Our target was a putative bacterial pterin-4-alpha-carbinolamine dehydratase. The site combined a largely nonpolar helical surface with the exposed edge of a beta strand and its flanking loops.

The target sequence was: MDRLRRRAYAWSMDIPEGWTLSEDGKALTRTLRLADFSEAFALLSRVALHAEKVDHHPEFTSVWNRIDFRLTSHDAGGVTRRDIALAEAINQLAS

We began from this 74-residue minibinder: DIVFYVDSDDEREVLARIEEADLSARQKRAARDMAGLAFKIKRNDPDAEVVLTVDPEGELTMSFVPADAAPPPQ

Predicted complex (target, then binder):
Amino acid sequence: MDRLRRRAYAWSMDIPEGWTLSEDGKALTRTLRLADFSEAFALLSRVALHAEKVDHHPEFTSVWNRIDFRLTSHDAGGVTRRDIALAEAINQLAS
Amino acid sequence: DIVFYVDSDDEREVLARIEEADLSARQKRAARDMAGLAFKIKRNDPDAEVVLTVDPEGELTMSFVPADAAPPPQ
Repeated sequence: MDRLRRRAYAWSMDIPEGWTLSEDGKALTRTLRLADFSEAFALLSRVALHAEKVDHHPEFTSVWNRIDFRLTSHDAGGVTRRDIALAEAINQLAS
Repeated sequence: DIVFYVDSDDEREVLARIEEADLSARQKRAARDMAGLAFKIKRNDPDAEVVLTVDPEGELTMSFVPADAAPPPQ
């Protein structure tokens, strides 16, 4: 039972640590709280540069030290491998 | 709410509106920093929507929607 469920889960792509599927299943979401505004601004700047390099951009809302990310592929109508890769990159940039 | 539409406004006009807004010095510095990031994003993705908002409580929010999320041009 659990092995079959994990097998099916592997076919659907692993969700990176700290990320959650939205309620409709169409996006990956994560909220990050940095130490202060300066740290949040630095992270957003690094993410923006990475997004330009890979030509895939997150939606986000930034409120002082809090950033709410939402990753989706509008052309596919949901989460793709590009969203998974972007989530992993954001995790690395935030570490 | 005070709303700054980065996608349609001149960069100097956006900065002037931030300076004229009824905001604290700390809020103006944060708004200028976020506007600067927004300008860089718009230069590389001109069709992206970037909006800065300050609510009545003085909370600064920046929302970014990339061009691949926007409706195609007519």

The binder's second helix lay across target F37, F41, L44 and W64. Its third strand ran beside the target's strand, making backbone hydrogen bonds with target F60 and S62. Keep in mind that every structure and binding outcome here was a computational estimate, and none was measured. Each variant was made from the best design up to that point, which I'll call the incumbent, and compared with it. Replacements always refer to the binder.

## Variant 1

L37->Q + D68->Q + A69->I was predicted to weaken binding greatly. Binder L37 had rested against target F41, L44 and S45, while the loop positions lay near target H74. The variant could not be placed reliably, so its contacts were unknown. A polar amide may have suited that greasy helical patch poorly, but the loop replacements could also have been responsible.

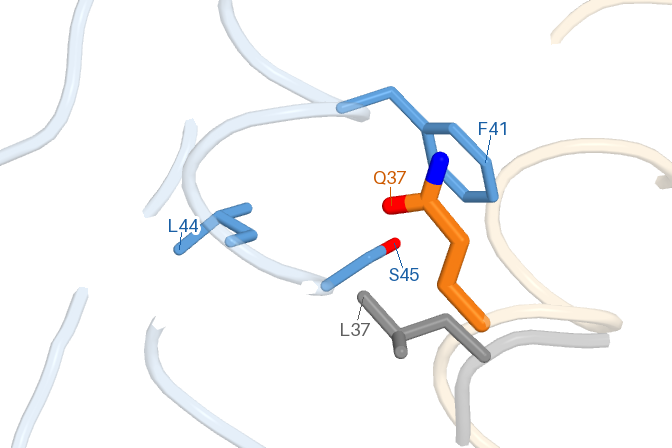
L37->Q, overlaid on the earlier design's pose, with the old side chain gray, the new one orange, and target F41, L44 and S45 blue. Each close-up shows one of several predicted models, with close polar atoms joined by dashes; some don't hold up in repeat predictions, and the text doesn't count them.

## Variant 2

M34->Y + N44->S gave a far better predicted binder, which became the incumbent. On the binder's helix, methionine had simply touched target F37. Tyrosine kept that contact, reached target S62, and hydrogen-bonded to it and to the backbone of target S62 and W64. The smaller S44 largely withdrew from target E52. A ring tipped with a hydroxyl seemed well matched to this junction of nonpolar surface and exposed backbone, although the replacements were not tested separately.

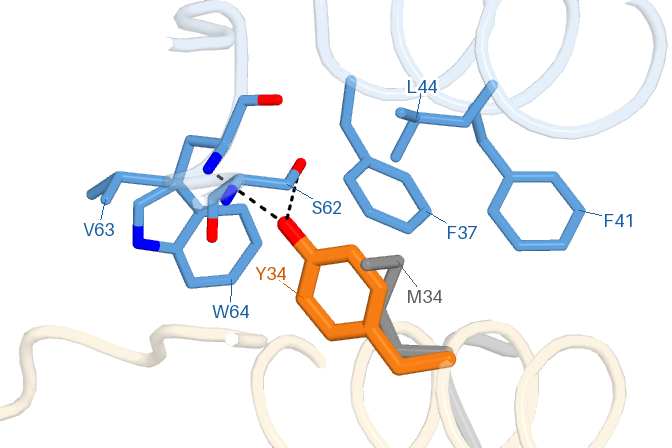
M34->Y among target F37, F41, S62 and W64.

## Variant 3

Y34->W + S44->I + E59->D underperformed badly in silico, and no dependable pose emerged. Tryptophan is bulkier than tyrosine and lacks its hydroxyl, so it plausibly could not reproduce the bonds to target S62 and W64. The other replacements, near target E52 and V63, may have contributed.

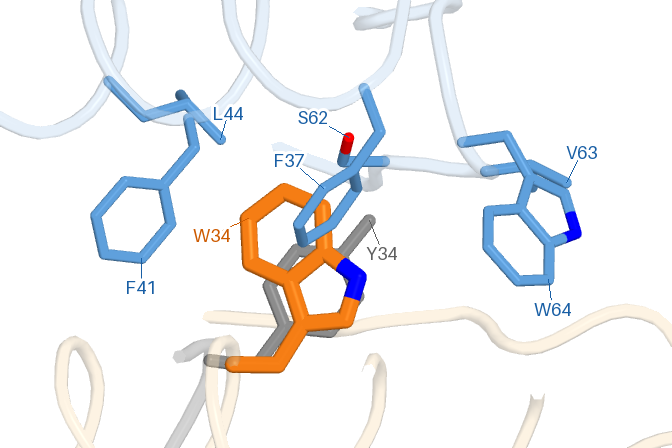
Y34->W with target F37, S62 and W64.

## Variant 4

With Y34->F + F64->M + D68->L, we got a much poorer predicted binder, again without a trustworthy placement. The variant removed both the tyrosine hydroxyl and the strand's ring that had leaned on target P58 and F60, and it took a charge off the loop near target H74. We could not separate those effects here.

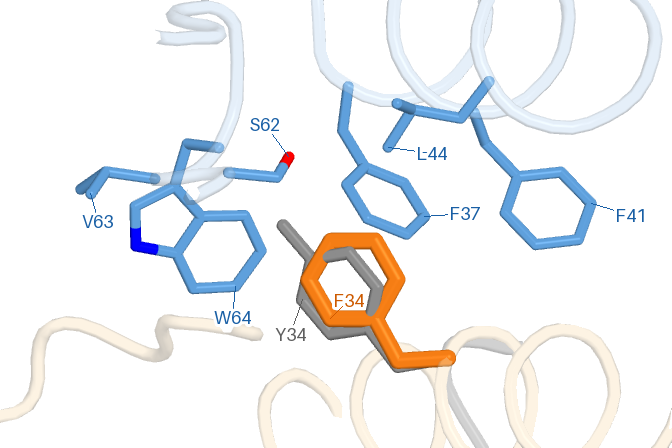
Y34->F with target F37, F41, S62 and W64.

## Variant 5

K40->R + S63->T + V65->R outperformed the incumbent in silico and was carried forward. Binder K40 had lain against target L49, whereas arginine formed a salt bridge with target E52. On the binder's strand, T63 lost serine's hydrogen bond to target T61, and R65, like the valine before it, only grazed target E59. The new charge pair was the likeliest explanation, though that was an inference.

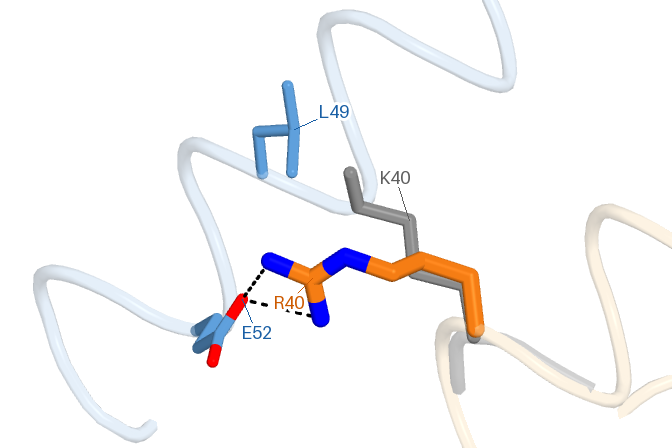
K40->R beside target L49 and E52.

## Variant 6

L37->R + R40->N + F64->L was predicted to weaken binding sharply, and left the binder's position uncertain. Think about what those side chains had been doing: L37 covered target F41 and L44, R40 paired with target E52, and F64 met target H57, P58 and F60. Putting a charge on a nonpolar patch, giving up a salt bridge or shrinking the strand's side chain could each have hurt.

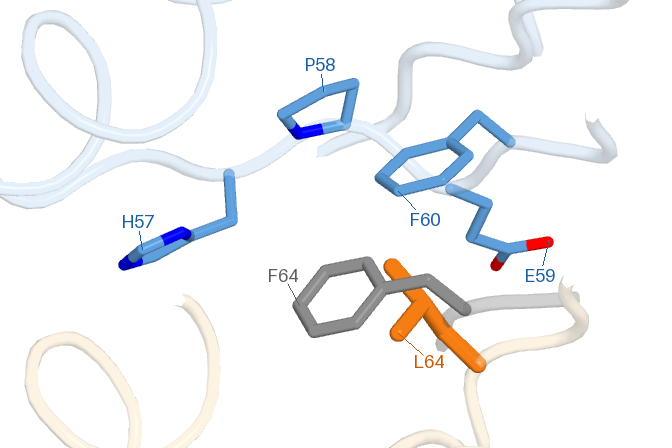
F64->L, overlaid on the earlier design's pose, beside target H57, P58, E59 and F60.

## Variant 7

R26->Q + R65->K left predicted binding essentially unchanged, so the incumbent stayed. Glutamine lay against target W64 as arginine had, and lysine remained at the fringe of target E59. Apparently the contact from binder position 26 did not require a positive charge.

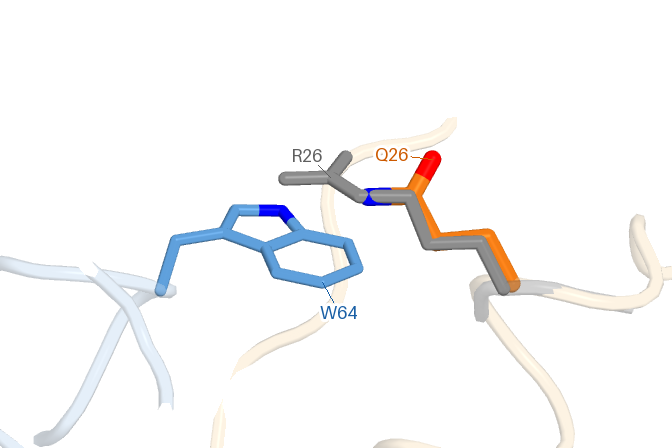
R26->Q next to target W64.

## Variant 8

D33->H + Y34->F produced a far poorer predicted binder. Histidine kept aspartate's contacts with target F37 and F41. Phenylalanine still touched target F37 and S62, and also F41, but the hydrogen bonds to target S62 and W64 were gone. With the packing preserved, suspicion fell on the missing hydroxyl, although a cost from histidine could not be excluded.

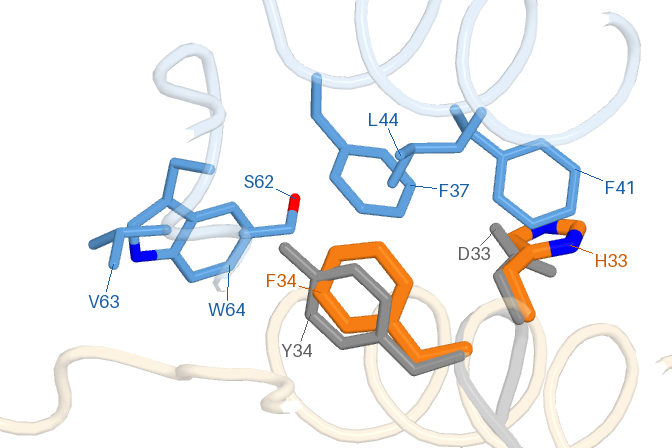
D33->H + Y34->F facing target F37, F41, S62 and W64.

## Variant 9

Y34->M + T63->W + F64->H underperformed in silico. Methionine touched target F37 and F41 but could not supply tyrosine's hydrogen bonds, and the large W63 hardly engaged the target. Binder H64 stayed on target F60 and traded packing against target H57 and P58 for a hydrogen bond to the P58 backbone. Other contacts appeared, including binder I41 with target F60, but they seemingly did not make up for the losses.

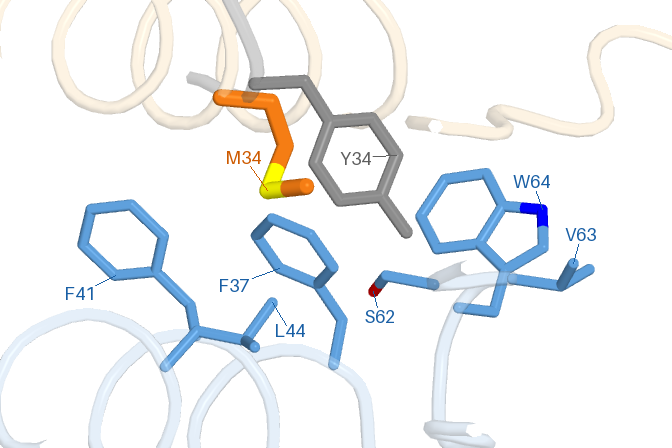
Y34->M near target F37, F41, S62 and W64.

## Variant 10

T61->S + F64->M + P66->I was predicted to strengthen binding, and this variant took over as incumbent. Binder S61 still touched target V63. M64 kept both the packing and the backbone bond with target F60, while letting go of target H57 and P58. I66 made a backbone hydrogen bond to target E59 and reached target H74. Along the binder's helix, L37, R40 and I41 gained contacts with target S45, L49 and F60, respectively.

Replacing proline frees a backbone NH, which offered one possible explanation, but the gain belonged to the whole set. Notice also that F64->M had appeared in variant 4, so a replacement cannot be judged by its companions.

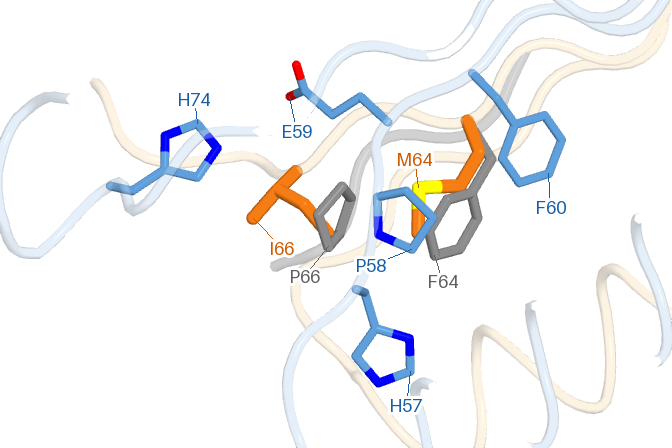
F64->M + P66->I alongside target H57, P58, E59, F60 and H74.

## Variant 11

L60->F + S61->R underperformed the incumbent by a wide margin in silico. Locally, little seemed amiss: phenylalanine kept leucine's contact with target W64, and arginine touched target T61 as well as V63. Farther off, however, binder Y34 lost its bond to the backbone of target S62 and its contact with target F41, and binder L37 left target S45. The bulkier strand residues may have shifted how the helix sat.

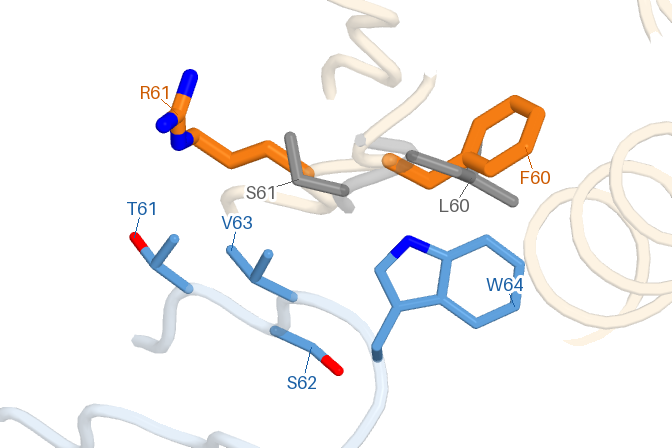
L60->F + S61->R opposite target T61, S62, V63 and W64.

## Variant 12

A48->M + V50->G + M62->L yielded a better predicted binder and was adopted. On the binder's second strand, alanine had made no consistent contact, whereas methionine reached target H57, as binder I41 now did too. L62 preserved the packing on target F60 and the backbone bond to target S62, and position 50 stayed off the interface. Contacts from the binder's helix to target F41, S45 and L49 lapsed. Better coverage of target H57 may have outweighed them, though no replacement was isolated.

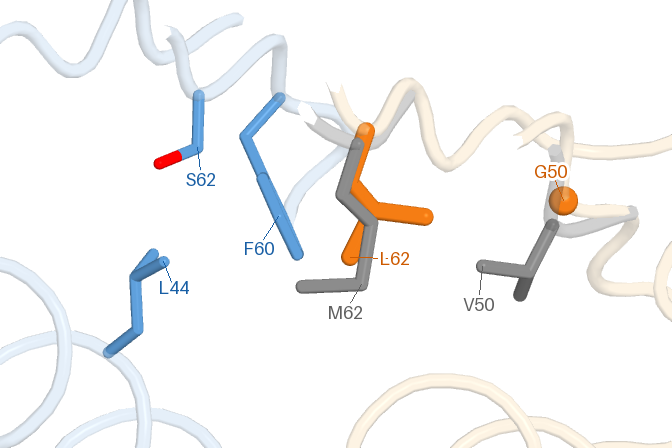
V50->G + M62->L with target L44, F60 and S62.

## Variant 13

R40->K + E59->D + A67->S performed about the same in silico and was not kept. Lysine maintained the salt bridge with target E52 and touched target L49. Aspartate exchanged glutamate's contact with target V63 for packing and a hydrogen bond with target W64, while position 67 remained uninvolved. In this setting, then, either positive side chain appeared adequate at binder position 40.

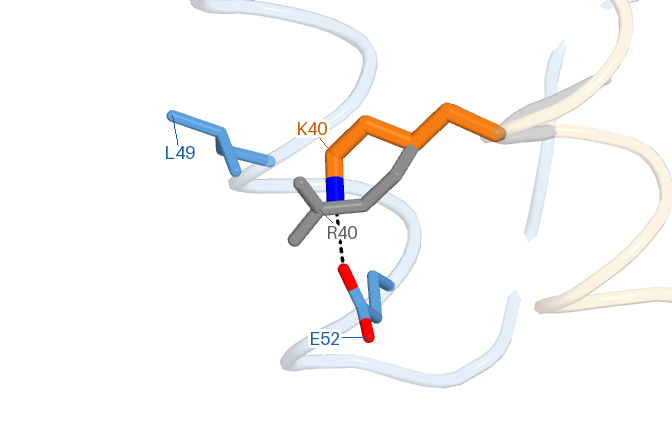
R40->K beside target L49 and E52.

## Variant 14

E59->Q + I66->P made no appreciable difference to predicted binding, and the incumbent stood. Glutamine still met target V63. Proline retained the contacts with target E59 and H74 but lost the backbone hydrogen bond, and binder M48 slipped off target H57. That tempered our readings of variants 10 and 12, because neither interaction looked essential.

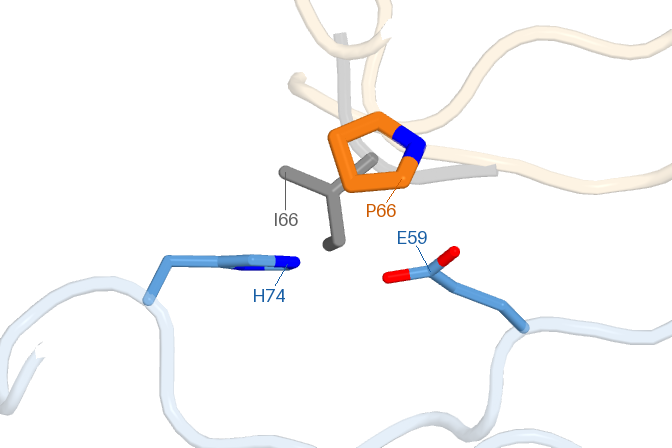
I66->P near target E59 and H74.

## Variant 15

A30->I + E59->Q + L60->V roughly matched the incumbent in silico without displacing it. Isoleucine touched target F37 and W64 just as alanine had, and glutamine stayed on target V63. The shorter valine only skimmed target W64, while binder Y34 regained target F41. Either these changes mattered little or their effects cancelled.

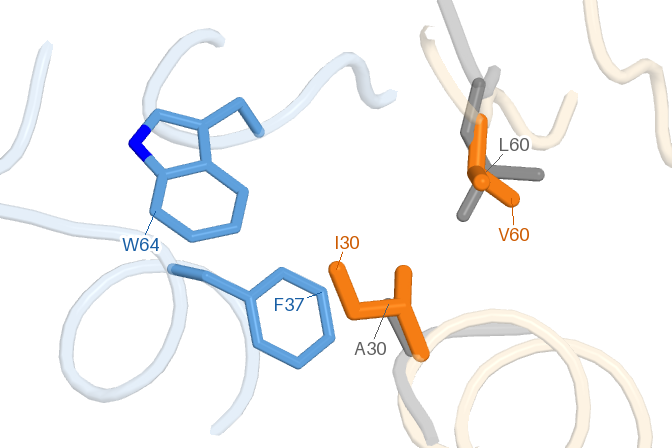
A30->I + L60->V around target F37 and W64.

## Variant 16

R40->Y + L60->G was a poorer predicted binder. Tyrosine spread over target A48, L49 and E52 but could not form the salt bridge, and glycine gave up most of the contact with target W64. Binder I41 and S44 also lost their packing and hydrogen bond, respectively, with target H57. The missing charge may have mattered, as may glycine's tendency to loosen a strand.

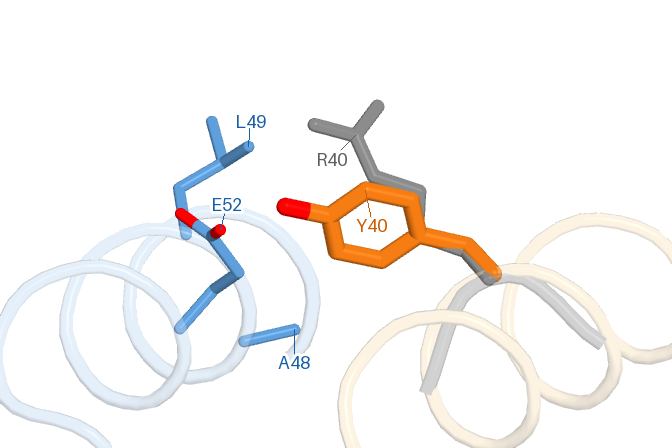
R40->Y against target A48, L49 and E52.

## What the predictions favored

The best design overall was variant 12, which also carried the replacements from variants 2, 5 and 10. It was a far better predicted binder than the starting design, with a confidently modelled interface.

Its sequence was: DIVFYVDSDDEREVLARIEEADLSARQKRAARDYAGLAFRIKRSDPDMEGVLTVDPEGELSLTMRIADAAPPPQ

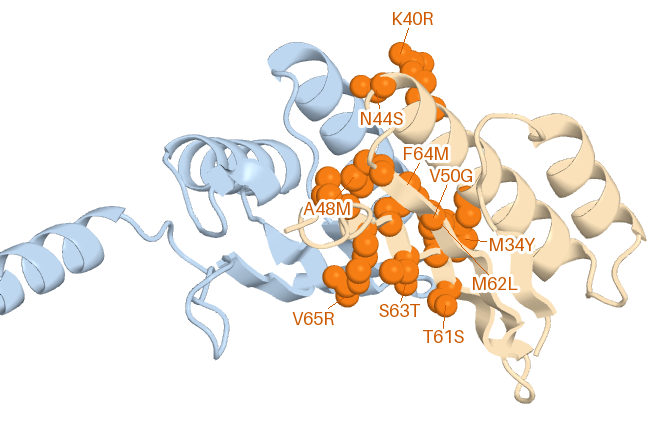
The whole final complex, with the target pale blue, the binder pale orange, and side chains that differ from the start as orange spheres.

So what did this target want? On the binder's helix, the predictions most clearly favored tyrosine at 34, with its ring on target F37 and hydrogen bonds to target S62 and W64. Every variant that removed it fared worse, although each carried other replacements. They also favored nonpolar L37 on target F41 and L44, nonpolar I41 by target H57 and F60, and arginine or lysine at 40 opposite target E52.

On the binder's strand, they favored backbone pairing from positions 62 and 64 to target S62 and F60, with leucine and methionine covering target F60. Leucine at binder position 60 and a small residue at 61 suited target W64 and V63. Binder positions 26, 30, 59, 65 and 66 tolerated some variety.

The things to avoid, judging from combined replacements, were a polar or charged side chain at 37, a neutral one at 40, glycine at 60, added bulk at 60 and 61 together, and above all the loss of tyrosine at 34.